# A nanobody against a Bacillaceae phage protein

The target is a phage protein from Bacillaceae, or possibly one domain of it.

Target sequence: MRATISEEWLQMIDEKIYLDLEIHVINKRLILSEKKGTKGYSKHLESIIKEKIEDRKRVSEFLRKNGIKVDDPIPEDEHFVEYHYSCKVDGGYKEGTMKYWKHALRYSLKKRLGKYFATRE

Starting nanobody: QVQLQESGGGLVQAGGSLRLSCTYSGQSFSDAFMGWFRQAPGKERETVATINPEGDDAQYADAVKGRFTISRDNAKDTVYLEMNSLKPEDTAVYYCASLNDPYIRADGINWGQGTQVTVSS

Predicted starting complex, target first:
Amino acid sequence: MRATISEEWLQMIDEKIYLDLEIHVINKRLILSEKKGTKGYSKHLESIIKEKIEDRKRVSEFLRKNGIKVDDPIPEDEHFVEYHYSCKVDGGYKEGTMKYWKHALRYSLKKRLGKYFATRE
Amino acid sequence: QVQLQESGGGLVQAGGSLRLSCTYSGQSFSDAFMGWFRQAPGKERETVATINPEGDDAQYADAVKGRFTISRDNAKDTVYLEMNSLKPEDTAVYYCASLNDPYIRADGINWGQGTQVTVSS
């Protein structure tokens, strides 16, 4: 076992990042829907974002209990984004990065959110 | 296990055209995000163009928009970069890249060996 963290921990870091991005996207749509006065659609988006916030709460608690901290994103360039993280281990910390290819990340977000937005293409 | 082989580089006069090819050896080309990157002497590697697995969504660096076209042929496991209206600042080693990681993490990117493109004035 080398200086790597568990796949479970990596997946929870991934999930935290995806939930942050999903909540951001839904919130932008909610703000627009409220400005347009589309109350039914706003209520729909409010229901979704509430569910995602609860999911993020559970993931964040898992990360906190395991001593895992995920930083805000840093753009690498116009096509990459990077998230730094630290994990508390016996007597210290392990650090790493989650670096995403933005094009692929947007594709993944579209697939995760598609069920809520009725196939946006 | 994934191997990428670029071809089609060379010397060309400004205003000229080149077509780069990259053959993909390995599993699951049809699921892979593909891209072209470049690195000029003394500069950091930069993204040139990326294309989704289906081949119907391409994204470009601002410096190459309207001049370069990325495409893929999933029957031949090959990705292309058509370069038109070439300028001396396009001089660089061009790298093919692939990403098959189901979590879309950039540390899973596979890189080719690169092909030199030199644009003379």
């Amino acid at each position: 076992m080398r200086a790597t963290i568990s796949e479970e921990w990596l997946q929870m870091i991934d999930e935290k990042i995806y939930l942050d991005l999903e909540i951001h996207v839904i919130n932008k749509r909610l703000i627009l829907s409220e400005k347009k006065g589309t109350k039914g659609y706003s209520k729909h988006l409010e229901s979704i974002i509430k569910e995602k916030i609860e999911d993020r709460k559970r993931v964040s608690e898992f990360l906190r209990k395991n001593g895992i901290k995920v930083d805000d994103p840093i753009p690498e360039d116009e096509h990459f984004v990077e998230y730094h993280y630290s994990c508390k281990v016996d007597g210290g910390y392990k650090e790493g990065t989650m670096k995403y290819w933005k094009h692929a990340l947007r594709y993944s977000l579209k697939k995760r959110l598609g069920k809520y937005f009725a196939t946006r293409e | 296990q994934v191997q990428l082989q670029e071809s089609g580089g060379g010397l060309v006069q400004a205003g000229g055209s080149l077509r780069l090819s990259c053959t993909y050896s390995g599993q699951s080309f049809s699921d892979a995000f593909m891209g072209w990157f470049r690195q000029a002497p003394g500069k950091e590697r930069e993204t040139v163009a990326t294309i989704n697995p289906e081949g119907d969504d391409a994204q470009y660096a601002d410096a190459v928009k309207g001049r370069f076209t990325i495409s893929r042929d999933n029957a031949k496991d090959t990705v292309y970069l058509e370069m038109n209206s070439l300028k001396p600042e396009d001089t660089a080693v061009y790298y093919c890249a692939s990403l098959n990681d189901p979590y879309i993490r950039a540390d899973g990117i596979n890189w080719g060996q690169g092909t030199q493109v030199t644009v003379s004035s």

The target's site includes an acidic helical face (Glu7, Asp14, Glu15), strands bearing Phe80 and Trp101, and a helix carrying His103, Ala104 and Tyr107. Numbering is sequential along each chain, without an antibody scheme.

All structures here are predicted, and the outcomes are computed from them rather than measured. Each variant is compared with the baseline, the best design so far, which changes only when a variant improves on it.

## CDR3 and the acidic helix

Q: What happens when the binder takes I51V in CDR2 and R105Q in CDR3?

A: The pair is predicted to impair binding. Binder Arg105 forms salt bridges with target Glu7 and Asp14 and lies against Met98, whereas neutral glutamine only grazes the surface. Position 51 hardly reaches the target with either side chain, so the lost charge is the likelier cause.

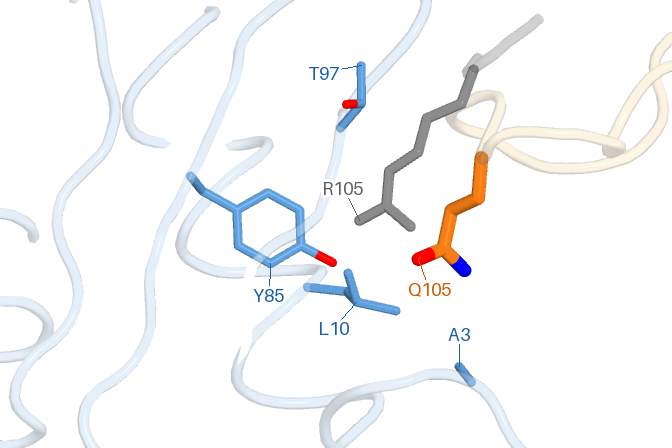
R105Q near target Ala3, Leu10, Tyr85 and Thr97, with the old binder overlaid on the new pose (old side chain gray, new orange, target blue). Here and below, any dashes link polar atoms that lie close in one sampled model; only those that persist from model to model count as bonds in the text.

Q: How does the variant with E54D and Y103R fare?

A: The modelled interaction gets weaker. In CDR2, the shorter Asp54 loses the hydrogen bond to target Tyr107. In CDR3, Arg103 trades tyrosine's contacts with target Gln11 and Asp14 for others, including a salt bridge to Glu7. Binder residues 104 to 106 each lose a packing contact, suggesting that the loop shifts.

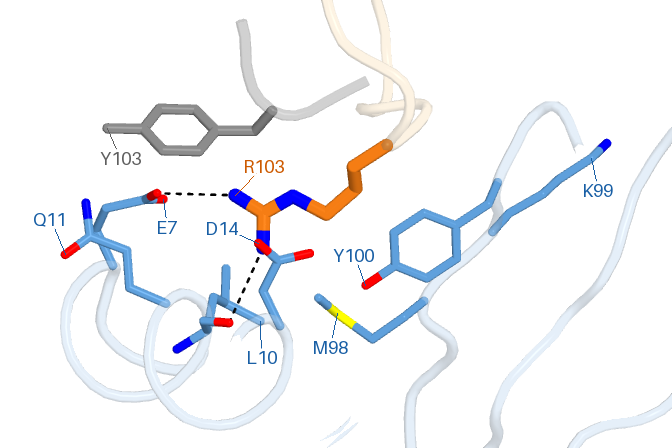
Y103R near target Glu7, Gln11 and Asp14, with the old binder overlaid on the new pose.

Q: What about Y103E with I109V, both in CDR3?

A: These edits are computed to be unfavorable. Glu103 replaces tyrosine's packing and hydrogen bond with a negative charge beside target Asp14. The smaller Val109 loses isoleucine's hold on target Phe80 and Trp101. Either change could be responsible.

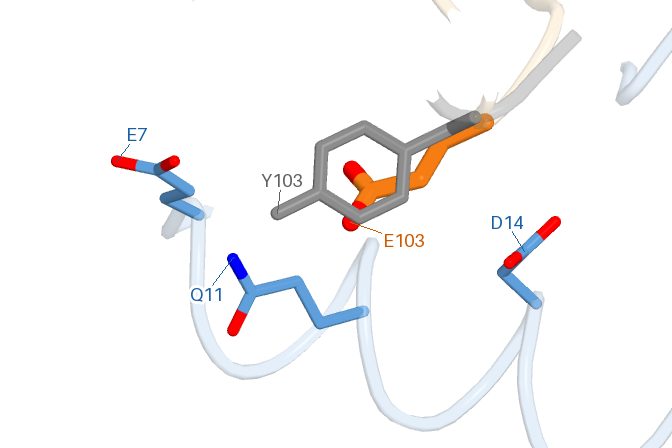
Y103E beside target Glu7, Gln11 and Asp14.

Q: What follows from T50I and Y103H?

A: The combination is expected to reduce affinity. In CDR2, Ile50 still rests on target Trp101 but lacks the hydroxyl that bonded to target His103. The binder's new histidine packs against target Asp14 and Tyr18 but gives up Gln11. Each edit removes a hydrogen bond, which may explain the result.

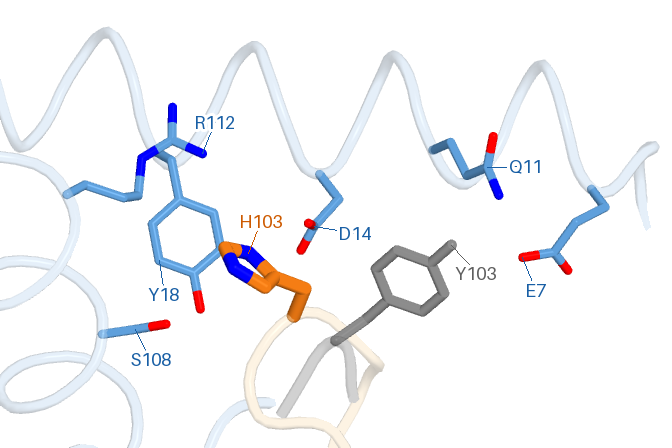
Y103H among target Gln11, Asp14 and Tyr18.

## Around the target's aromatic residues

Q: How do N52H in CDR2 and I109M in CDR3 compare with the baseline?

A: Predicted binding is essentially unchanged. Binder Asn52 only brushed the target, and histidine makes no lasting contact. Met109 covers target Phe80 and Trp101 as isoleucine did, so this position appears to accept another hydrophobic side chain with enough reach.

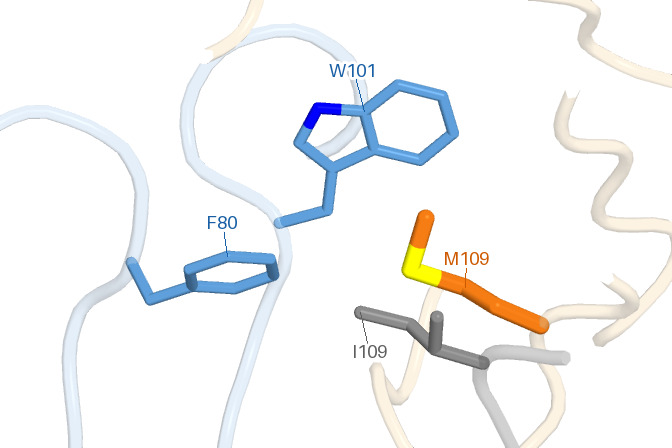
I109M beside target Phe80 and Trp101.

Q: What is the effect of Q59N and A106G?

A: The modelled interaction weakens, and the pose is too uncertain to assign new contacts. In the baseline, CDR2's Gln59 packs on target His103 and hydrogen-bonds to Arg106. CDR3's Ala106 touches target Phe80 and pairs backbones with Lys99. Asparagine may fall short, while glycine removes a methyl group and may loosen that pairing.

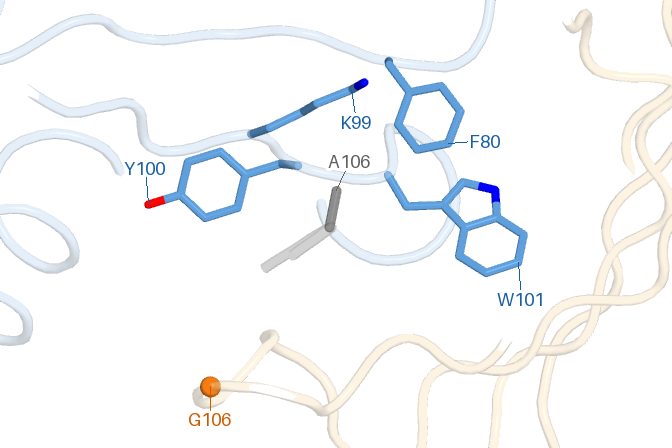
A106G near target Phe80, Lys99 and Trp101, with the variant placed on the earlier pose.

Q: What results from F33M in CDR1 and D57L in CDR2?

A: The computed outcome is about level with the baseline. Met33 keeps phenylalanine's contacts with target Ala104 and Tyr107 but not His103. Leu57 exchanges aspartate's hydrogen bond to target His103 for packing on Tyr107. New framework contacts with target His79 may offset the losses.

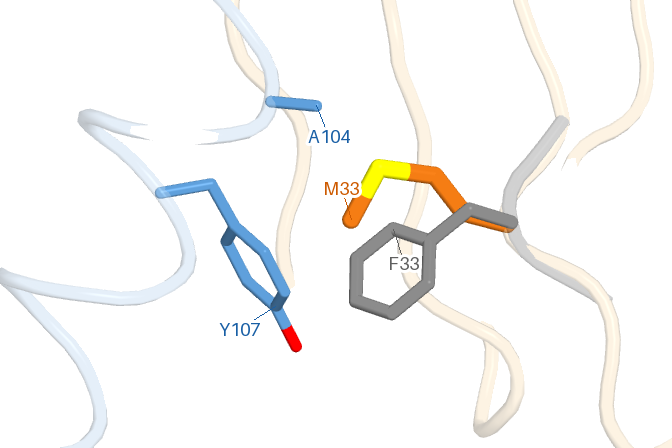
F33M by target Ala104 and Tyr107, with the old binder overlaid on the new pose.

Q: How does D31Y in CDR1 combine with E54D?

A: Together they are predicted to impair binding, and no reliable pose emerges. Binder Asp31 had no stable target contact, while Glu54 packed against and hydrogen-bonded to target Tyr107. Both variants containing Asp54 fall behind, hinting that glutamate's length matters, though neither isolates it.

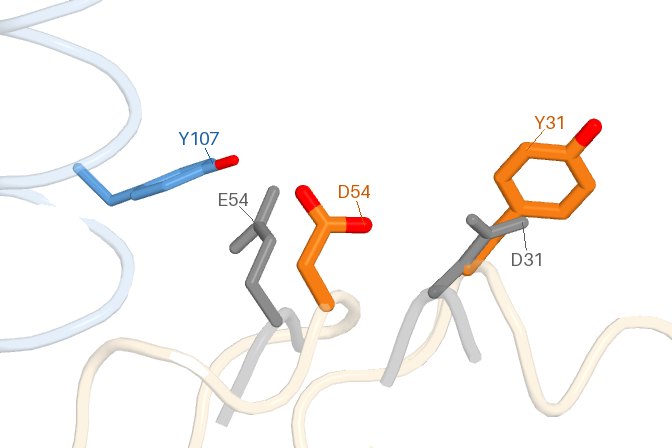
E54D and D31Y, with target Tyr107.

Q: What do F33Y and D57E do?

A: They are expected to reduce affinity. Binder Tyr33 keeps target Ala104 and Tyr107 but swaps His103 for Trp101. The longer Glu57 touches target His103 without aspartate's hydrogen bond. That bond also disappeared with D57L at no net cost, so the contacts do not fully explain this result.

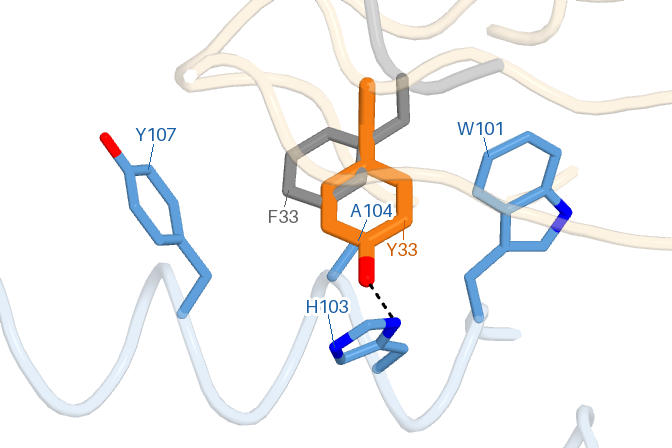
F33Y among target Trp101, His103, Ala104 and Tyr107.

## CDR3 and the central helix

Q: Where does D57Y with R105S leave the design?

A: The modelled interaction gets much weaker, with no dependable pose. Binder Asp57, which bonded to target His103, becomes a bulky ring. Serine has neither the charge nor the length for Arg105's salt bridges to target Glu7 and Asp14, a plausible source of the drop.

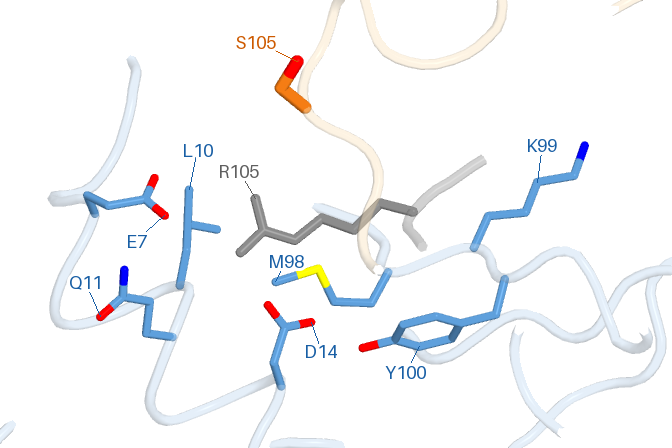
R105S near target Glu7, Asp14 and Met98, with the variant placed on the earlier pose.

Q: What comes of M34F in CDR1 and A106E?

A: This variant is computed to be unfavorable. Binder position 34 only skims target Trp101 before and after. Glu106 loses alanine's packing on target Phe80 and Lys99, along with the backbone bond. A large charged group probably fits poorly this close to the strand.

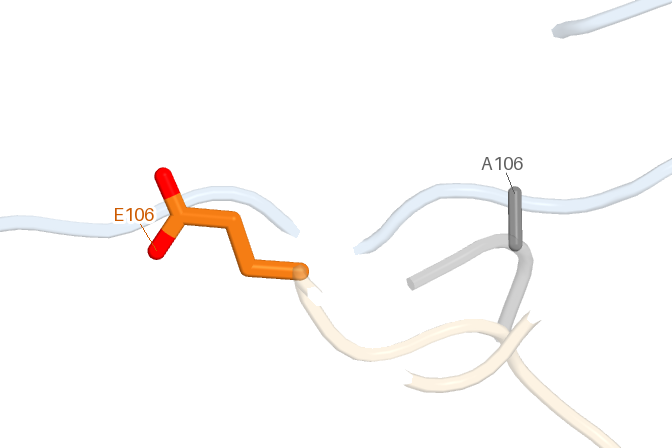
A106E, with the old binder overlaid on the new pose and no target residue near enough to draw.

Q: What changes with D57R and I104L?

A: The pair is predicted to improve binding and becomes the baseline. In CDR3, Leu104 keeps isoleucine's contact with target Ala104 and adds Ser108, while binder Tyr103 gains contacts with target Glu15 and Tyr18. Arg57 loses the bond to target His103 and sits near the similarly charged Lys110, so the gain more plausibly comes from CDR3.

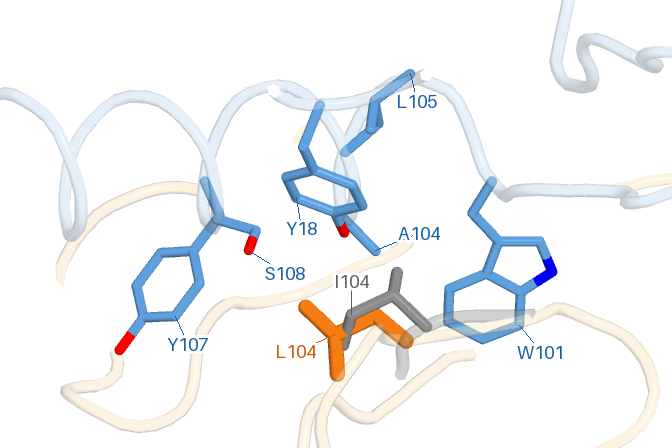
I104L near target Tyr18, Ala104 and Ser108.

Q: From this baseline, what do R57D and A97P do?

A: The modelled interaction gets stronger, and both edits carry forward. Restoring binder Asp57 turns the repulsion with target Lys110 into a salt bridge. At the base of CDR3, Pro97 packs on target Trp101, where alanine had no steady contact. Both could contribute.

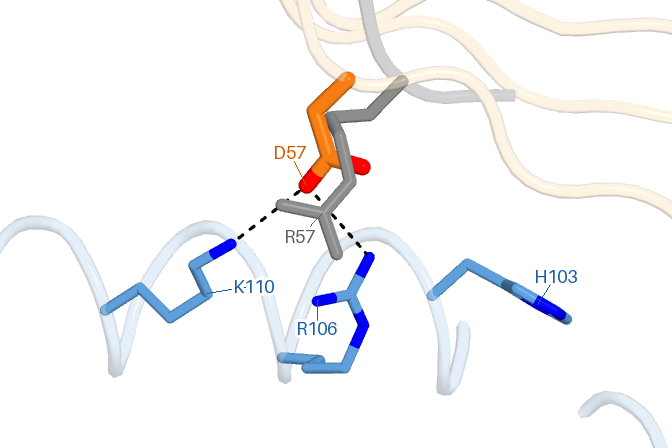
R57D beside target His103, Arg106 and Lys110.

Q: How does the design respond to G35K in CDR1 and R105K?

A: The edits are expected to reduce affinity sharply, and the pose is uncertain. Lysine keeps the charge of binder Arg105 but lacks the broad guanidinium group that bridged target Glu7 and Asp14. Binder Gly35 lay just beside target Trp101, where a long charged side chain may not fit. The two effects cannot be separated.

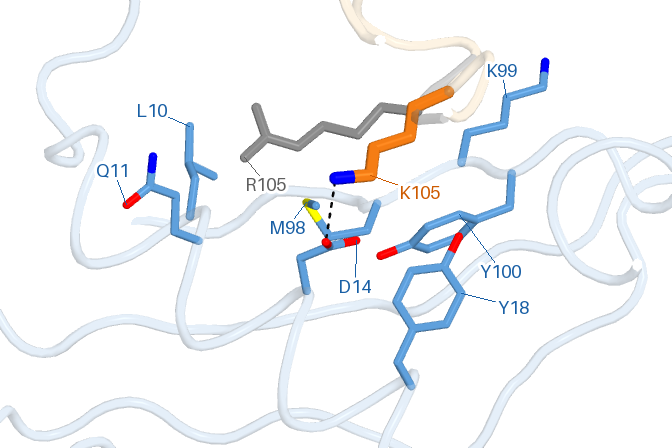
R105K near target Gln11, Asp14 and Met98.

Q: What is the outcome of L104N and G108R, both in CDR3?

A: They are computed to be favorable and enter the baseline. Binder Asn104 keeps leucine's packing on target Ala104 and adds hydrogen bonds to Tyr18, Ser108 and the Ala104 backbone, plus a backbone pairing with Trp101. A small amide seems well suited to these polar partners. Arg108 forms a salt bridge with target Glu7, where glycine made no steady contact. Binder Thr50 and Asp57 also regain their bonds to target His103.

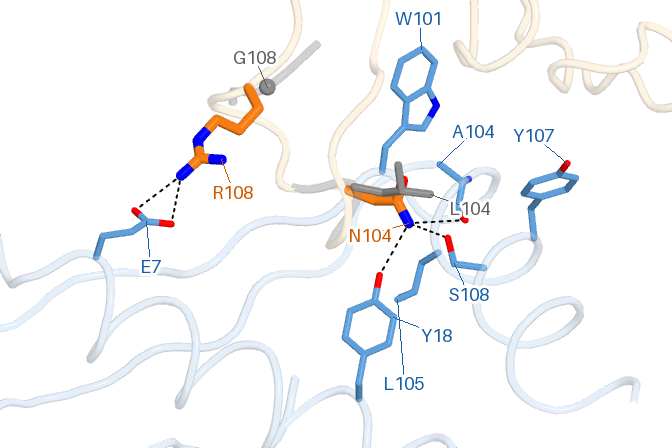
L104N and G108R with target Glu7, Tyr18, Trp101, Ala104 and Ser108.

Q: What happens with D57L and, in CDR3, P102G?

A: This variant is predicted to impair binding. Binder Leu57 loses aspartate's bond to target His103 and finds no replacement. Gly102 gains a backbone hydrogen bond to target Arg112, which proline only grazed. Since D57L was tolerated alongside F33M, added loop flexibility from glycine may share the responsibility.

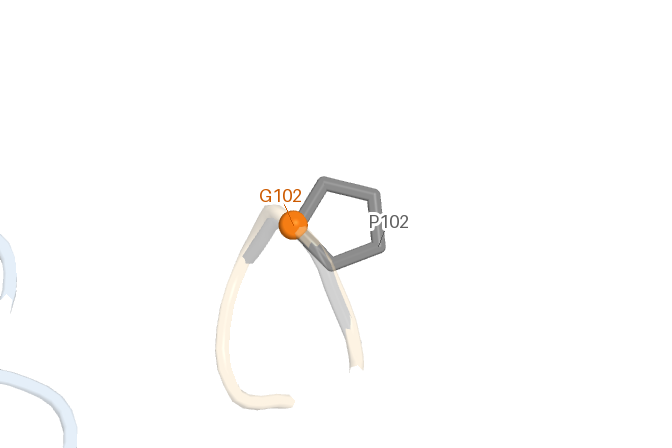
P102G, with no target residue close enough to draw.

## The whole interface

The best design is the baseline reached with L104N and G108R. It differs from the start by A97P, I104N and G108R, has a confidently modelled interface, and is predicted to bind far better.

Final nanobody: QVQLQESGGGLVQAGGSLRLSCTYSGQSFSDAFMGWFRQAPGKERETVATINPEGDDAQYADAVKGRFTISRDNAKDTVYLEMNSLKPEDTAVYYCPSLNDPYNRADRINWGQGTQVTVSS

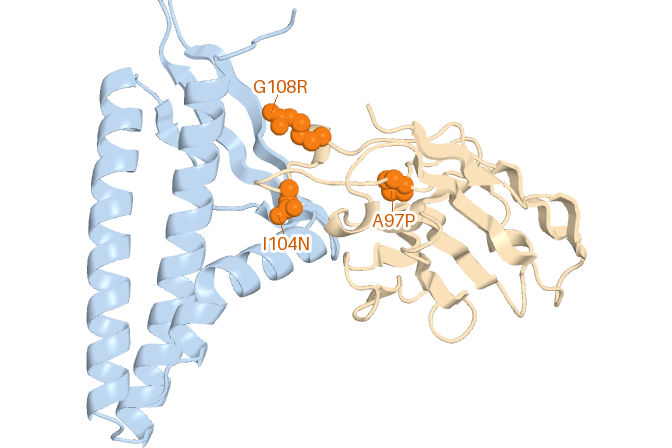
The final complex, with the target pale blue, the binder pale orange and the changed side chains as orange spheres.

Because edits came in pairs, preferences at single positions remain inferences. Facing the target's acidic helix, the predictions favor binder arginines at 105 and 108, with Tyr103 lying along target Asp14, Glu15 and Tyr18. They also favor a hydrogen-bonding asparagine at binder 104 and a compact alanine at 106, paired with the target strand.

Target Phe80 and Trp101 suit hydrophobic cover from binder Phe37, Leu99 and isoleucine or methionine at 109. Around target His103, Arg106 and Tyr107, the favored arrangement combines packing from binder Phe33 with hydrogen bonds from Thr50, Glu54, Asp57 and Gln59, although positions 33 and 57 show some tolerance.

The predictions argue against replacing binder Arg105, even with lysine, or exchanging Tyr103 for a charged residue or histidine. They also discourage shortening the side chains at 54, 59 and 109, and putting long charged ones at 35 or 106.